Designing a minibinder against a bacterial thioredoxin domain-containing protein

An arginine on a strand near the target's C-terminus stood out at this site: the starting binder met it with a salt bridge, backbone hydrogen bonds and the side chains of a tryptophan and two leucines. The target was a bacterial thioredoxin domain-containing protein, and the binder had 64 residues in three helices and their loops. All structures and outcomes here were computed, with no experiment behind them.

Target sequence: MLRQIILVLVCCAAPLQAAQLTRDYQFQSLRDQKLTHLSHLEGQPTAIMFFEPECPWCIKQSVVLKKLQQDCGQPIHPVALGVNGDNLALKRALFRLNFPFEAYRAPPELLKEMGGIPATPILLLLNAKGELVKGYRGFTSEDELKAQLCPAV

Starting binder, the first running best: QPETPAQAARREETRKQGLSSPYPNLTDEEWLEMLRRRAAELAASGDLRRAAAARRIVELLAQQ

In silico complex, binder last:
């Protein structure tokens, strides 16, 4: 009786990839209320700004992000994520920002992962692959952001 | 309830950093510790991909 039972225990531990902001979260638009992933931002660098209903420094940061878009010489994606408010409060704040780019509510799951956002602005920079490469707590100058987002200009 | 001198100092430091803070008595180190704790909770619950993302965010914010 020559039955060899070959028990092949394939323990393939695939490398764990961190969740990506562009692919692993759904964002509700503050402009049209639709829920979407942000994978359409890939191919260009992204500057994410967290903002909240009462944030004078976010107004100043929005001015910087608009100027950066003009000065960078190549496309970048400024994106605003609203926290610490309801839709009406965040839409009013977005109007005061004079922010002409995409704007969303921050996903509840992302906020839980970050332990909430205790102050704004907070900036997260993504490369063209949608990978996190830099973070800033507080108002960040155009020169600093240009150095990170516009290296070929 | 009047703001303590320690709370006033923290609020002023946050303002100098260009932040509008709803938590005027939190230092930068206290914020980062909250983020680290949340990443550890995600890892303990078995959500390893999201724990790794949270740790990356903490790492990048701490470099400032």
């Amino acid at each position: 009786m020559l039955r060899q039972i070959i028990l092949v225990l394939v323990c393939c531990a695939a490398p764990l990839q961190a969740a990506q902001l562009t692919r692993d979260y759904q964002f509700q638009s503050l402009r049209d209320q639709k829920l979407t992933h942000l994978s359409h931002l890939e191919g260009q660098p992204t500057a994410i700004m967290f903002f909240e209903p009462e944030c004078p420094w976010c107004i100043k940061q929005s001015v910087v992000l608009k100027k950066l878009q003009q000065d960078c010489g190549q496309p970048i994606h400024p994106v605003a994520l609203g926290v610490n408010g309801d839709n009406l409060a965040l839409k009013r704040a977005l109007f005061r920002l004079n922010f002409p780019f995409e704007a969303y509510r921050a996903p509840p799951e992302l906020l839980k992962e970050m332990g909430g956002i205790p102050a704004t602005p907070i900036l997260l920079l993504l490369n063209a692959k949608g990978e996190l490469v830099k973070g800033y707590r507080g108002f960040t100058s155009e020169d600093e952001l240009k150095a990170q987002l516009c290296p070929a200009v | 309830q009047p703001e303590t001198p320690a709370q006033a100092a923290r609020r002023e430091e946050t303002r100098k950093q260009g932040l509008s803070s709803p938590y005027p008595n939190l230092t930068d180190e206290e914020w980062l510790e909250m983020l680290r704790r949340r990443a550890a909770e995600l890892a303990a619950s078995g959500d390893l991909r999201r724990a790794a993302a949270a740790r990356r965010i903490v790492e990048l914010l701490a470099q400032q």

1. With Leu42 to Phe and Ala53 to Ser, predicted affinity came out behind the start. Binder Leu42 (helix 2) had rested against target Glu113, and binder Ala53 (helix 3) against target Ala19. This candidate could not be placed reliably, so its contacts offered no explanation.

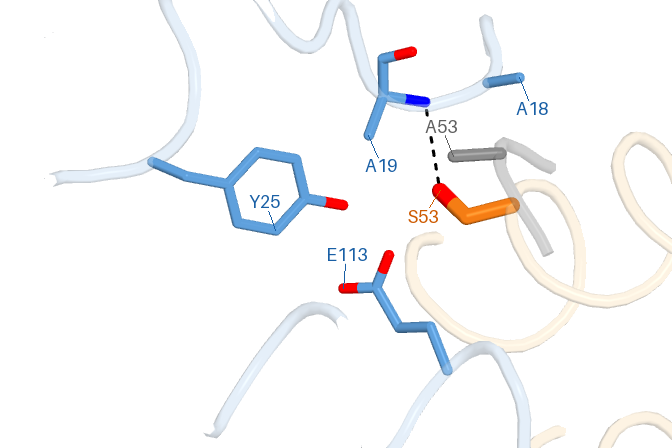
Ala53 to Ser beside target Ala18, Ala19, Tyr25 and Glu113, with the old side chain gray, the new one orange and target residues blue. Here and below, any dashes link polar atoms that lie close in one sampled model; the discussion ignores those that don't recur across predictions.

2. Ala53 to Leu improved predicted engagement and became the running best. The leucine kept target Ala19 and also reached Leu21 and Tyr25, probably covering a hydrophobic patch that alanine was too short to fill.

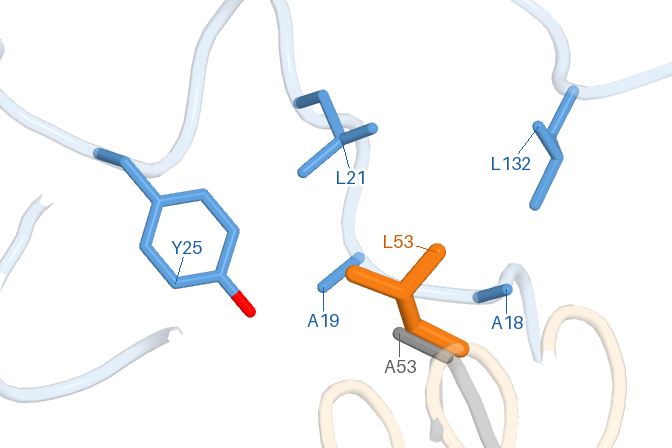
Ala53 to Leu among target Ala19, Leu21 and Tyr25.

3. When Leu61 to Glu and Gln64 to Leu were applied, predicted binding went down sharply. Both original residues, at the binder's C-terminal end, had lain against target Tyr136 and Arg137 and hydrogen-bonded to the latter. No dependable pose emerged. Burying a charge at 61 may have been costly, but neither mutation was tested alone.

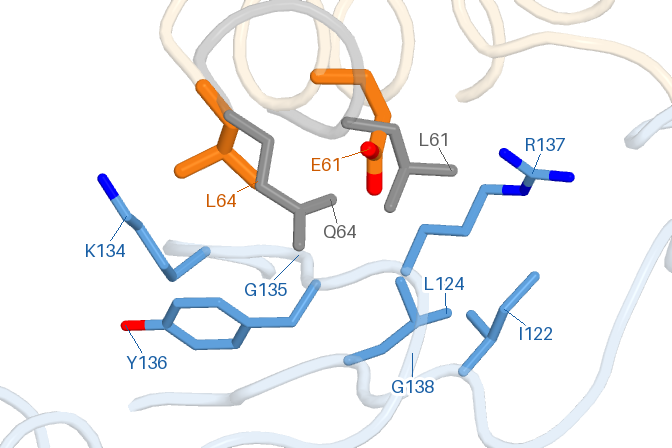
Leu61 to Glu and Gln64 to Leu along target Gly135, Tyr136 and Arg137.

4. As a result of Ala54 to Arg, predicted affinity was neither gained nor lost, and alanine stayed. This helix 3 position went from grazing target Glu113 to forming a salt bridge with it, a hydrogen bond to Tyr25 and a contact with Met114. Losses elsewhere, including binder Ile57's contact with Met114, may have cancelled the benefit.

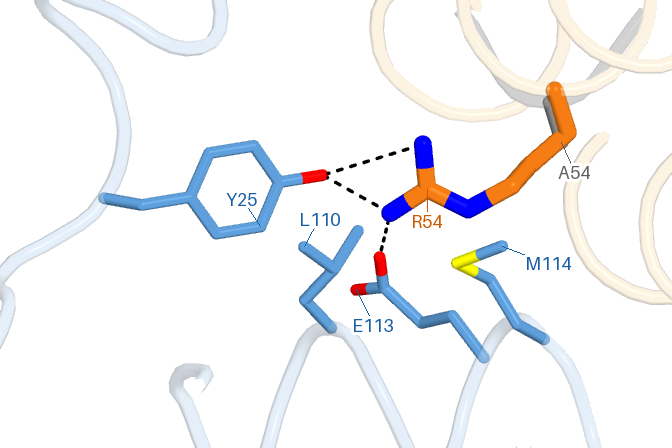
Ala54 to Arg near target Tyr25, Glu113 and Met114.

5. With Ser20 to Tyr, the binder was predicted to bind better, and the mutation was kept. This loop residue retained target Cys55 and its backbone hydrogen bond with Thr120, while trading a bond to the Trp57 backbone for contacts with Glu52, Glu54 and Pro56. The ring's broader surface probably helped.

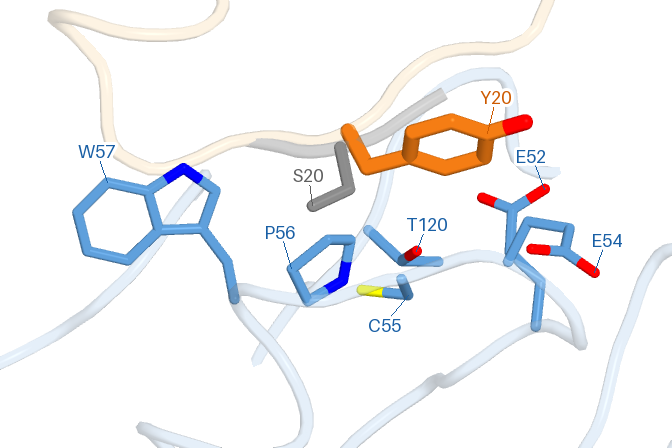
Ser20 to Tyr beside target Glu52, Glu54, Cys55 and Pro56.

6. Leu32 to Glu made for a worse predicted binder. Either side chain at this helix 2 position only brushed target Arg137, so direct contacts did not explain the drop, though binder Leu19 did lose touch with target Thr120.

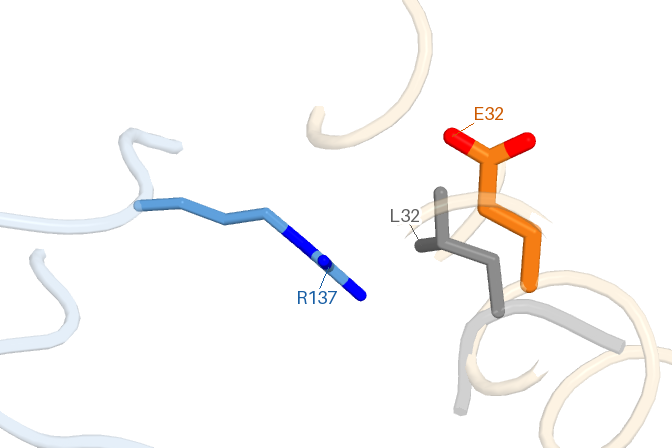
Leu32 to Glu near target Arg137.

7. The candidate with Arg50 to Thr and Leu60 to Tyr fell behind the running best in modelled affinity. On helix 3, Thr50 still touched target Glu113 but gave up the salt bridge, the Tyr25 contact and the hydrogen bond to the Asp24 backbone. Binder Tyr60 kept leucine's contacts and added a bond to the target Val133 backbone. That suggested position 50 was responsible, without isolating it.

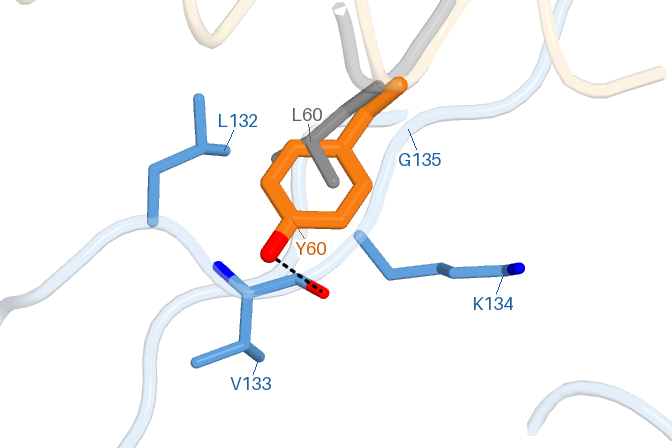
Leu60 to Tyr against target Leu132, Val133 and Lys134.

8. The outcome of Leu35 to Lys was a loss in predicted engagement. The helix 2 leucine had nestled against target Met114, whereas lysine hydrogen-bonded to the Met114 and Gly116 backbones. Binder Trp31 lost its bonds to those same backbones, so lysine apparently displaced a neighbour's interactions while sacrificing hydrophobic contact.

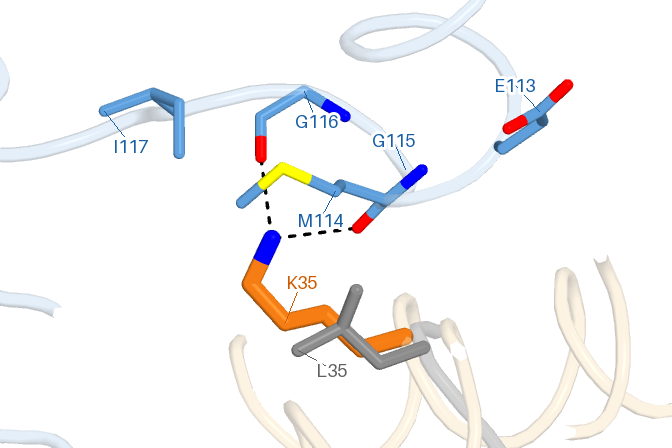
Lysine replacing Leu35 beside target Met114 and Gly116.

9. Once Trp31 to Met was applied, computed binding went down. Methionine, on helix 2, still met target Pro118 and Arg137, but lost Ile122 and the hydrogen bonds to the Met114 and Gly116 backbones. The site seemed to need the indole's breadth and its NH donor.

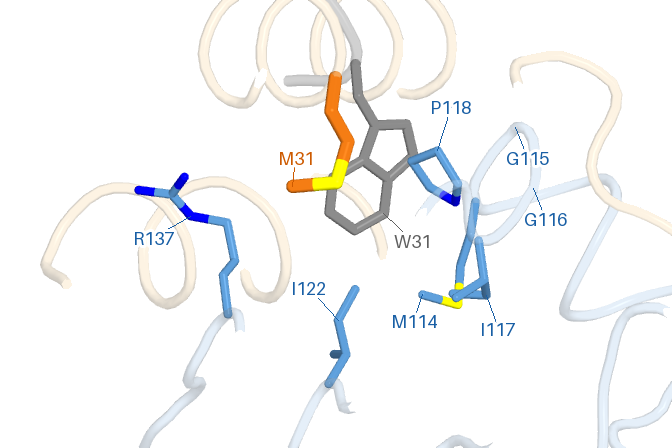
Trp31 to Met among target Met114, Gly116, Pro118, Ile122 and Arg137.

10. Predicted affinity was lost with Gln17 to Asn and Ala52 to Glu. Binder Gln17 (helix 1) had only skimmed the target, and asparagine made no lasting contact. Binder Glu52 (helix 3) still lay on target Ala18, but nearby Leu48, Arg49 and Arg56 on the binder each lost an interaction, perhaps because the larger, charged residue unsettled the helix's fit.

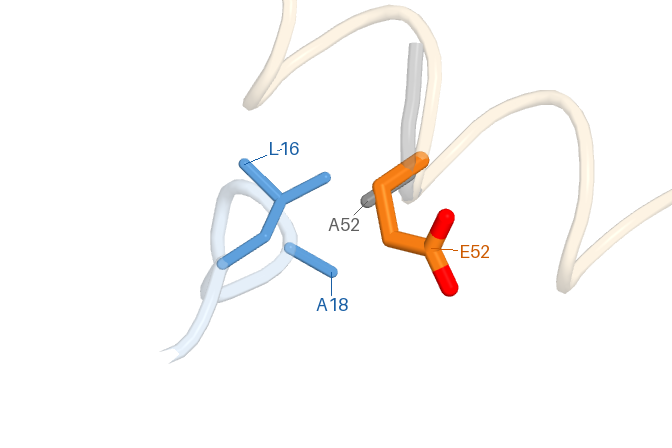
Ala52 to Glu near target Leu16 and Ala18.

11. With Gly18 to Phe and Leu35 to Met, the binder was expected to bind far better, and both were carried forward. On helix 1, Gly18's backbone bond with target Phe139 gave way to a phenyl ring against target Leu111, Lys112, Gly115 and Gly116. Binder Thr14 and Arg15 reached target Pro108, while binder Leu19 left its old contacts. Met35, like leucine, touched target Met114. The new seating of helix 1 plausibly drove the gain, although the mutations were not separated.

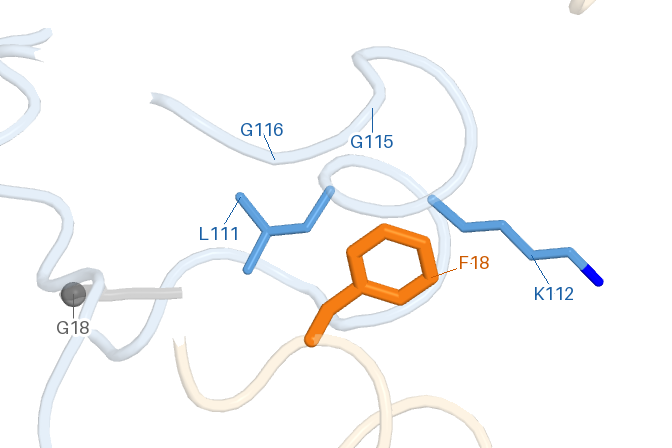
Gly18 to Phe by target Leu111, Lys112, Gly115 and Gly116, with the old binder overlaid on the new pose.

12. Phe18 to Trp with Pro22 to Thr made for a far worse predicted binder. Tryptophan sat on a different patch, around target Trp57, Thr120 and Arg137, and helix 1 lost target Pro108 and Lys112. Binder loop residue 22 left target Gly115. The larger ring may not have fitted, or the loop may have needed proline's stiffness.

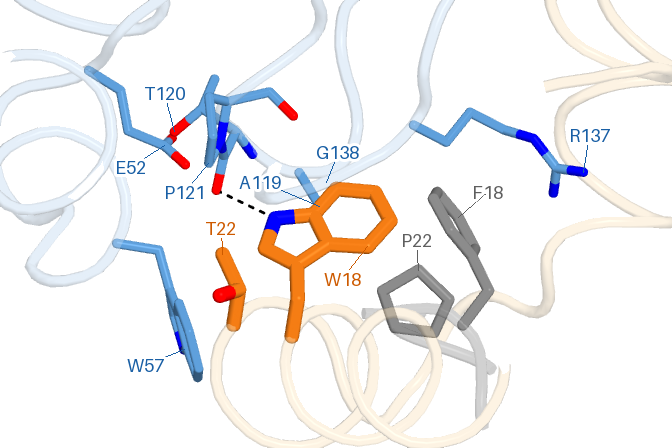
Phe18 to Trp and Pro22 to Thr near target Trp57, Thr120 and Arg137, with the old binder overlaid on the new pose.

13. The modelled affinity of Arg49 to Leu came out behind the running best. Leucine, on helix 3, kept the backbone bond with target Ala19 but lost the salt bridge with target Asp24 and the bond to the target Gln17 backbone. Its extra nonpolar contact apparently could not compensate.

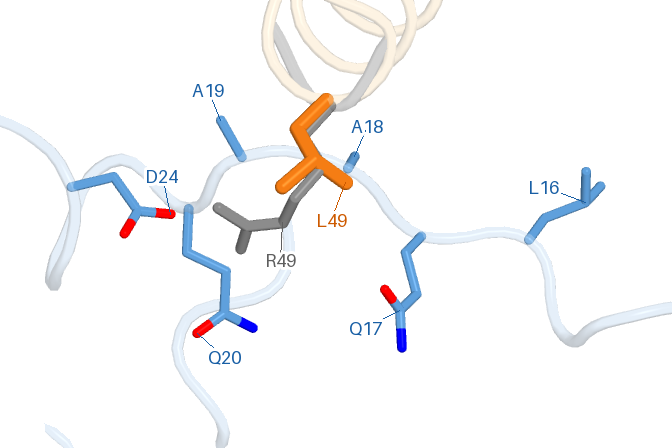
Arg49 to Leu beside target Gln17, Ala19 and Asp24.

14. Phe18 to Asn with Leu42 to Ala brought a large loss in predicted engagement. Binder Asn18 left the patch that phenylalanine had covered, Ala42 no longer reached target Glu113, and the binder shifted, losing target Pro108. Both mutations removed hydrophobic surface, and either could have contributed.

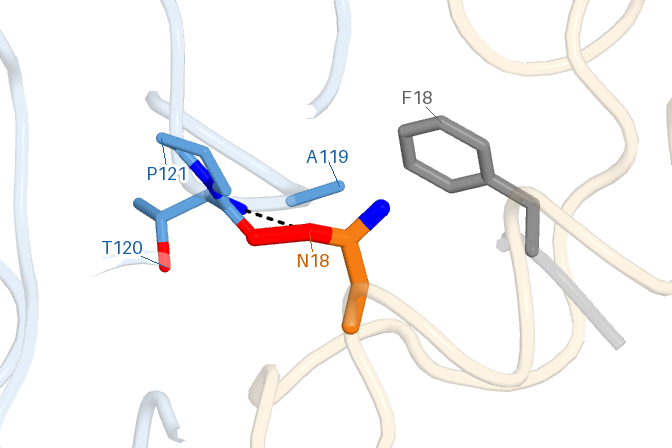
Phe18 to Asn near target Ala119, Thr120 and Pro121, with the old binder overlaid on the new pose.

15. When Pro22 to Ser was applied, expected binding went down. Serine hydrogen-bonded to target Asn84 instead of resting on Gly115, the pose moved, and helix 1 again lost target Pro108 and Lys112. Proline probably held the loop in a shape that seated that helix.

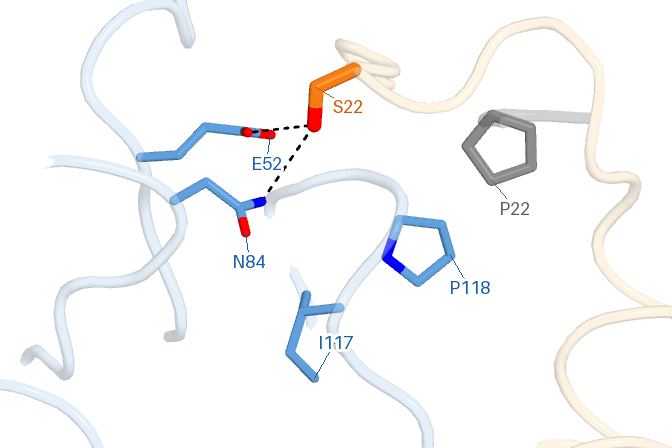
Pro22 to Ser near target Asn84, Ile117 and Pro118, with the old binder overlaid on the new pose.

16. Arg50 to Tyr left predicted affinity about where it was, and arginine stayed. Tyrosine lost the salt bridge with target Glu113 but kept Ala19, Tyr25 and the bond to the Asp24 backbone. Alongside candidate 7, this suggested that reaching Asp24 and Tyr25 mattered more than charge.

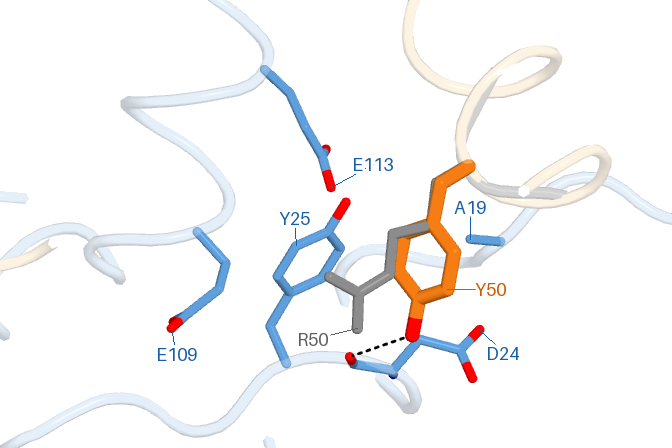
Arg50 to Tyr among target Ala19, Asp24, Tyr25 and Glu113.

The best design was candidate 11, predicted to bind far better than the start. It carried Gly18 to Phe, Ser20 to Tyr, Leu35 to Met and Ala53 to Leu.

Final binder: QPETPAQAARREETRKQFLYSPYPNLTDEEWLEMMRRRAAELAASGDLRRAALARRIVELLAQQ

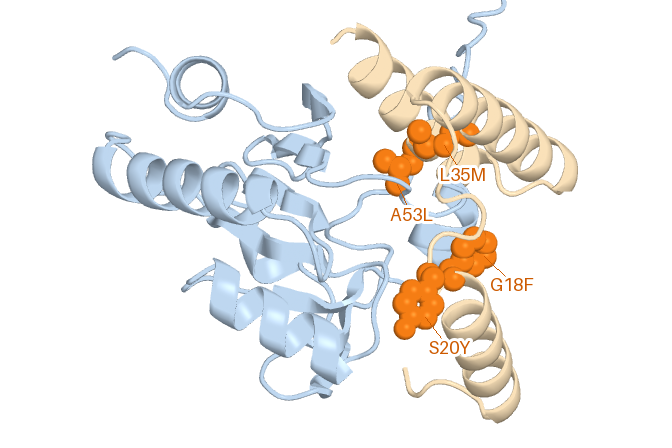
The final complex, with the target pale blue, the binder pale orange and side chains that differ from the start as orange spheres.

On helix 1 and its loop, the predictions favored Phe18 against the target's Leu111 to Gly116 stretch, supported by Pro22. They also favored Tyr20, though it ended up against target Asn84 and Gly85, away from its first partners. On helix 2, they preferred Trp31 spanning the target's Met114 backbone and Arg137, leucine at 32, and a nonpolar residue at 35.

On helix 3, they favored leucine at 53 against target Leu21 and Tyr25, arginine at 49 paired with target Asp24, and a long hydrogen-bond donor at 50. Binder Leu61 and Gln64, tested only together, were best left on the target's Arg137 strand. The predictions argued against glutamate at 32, lysine at 35 and, less certainly, glutamate at 52 or 61. They also gave no reward for new polar bonds at 22, 35 or 54, each of which came at the expense of existing contacts.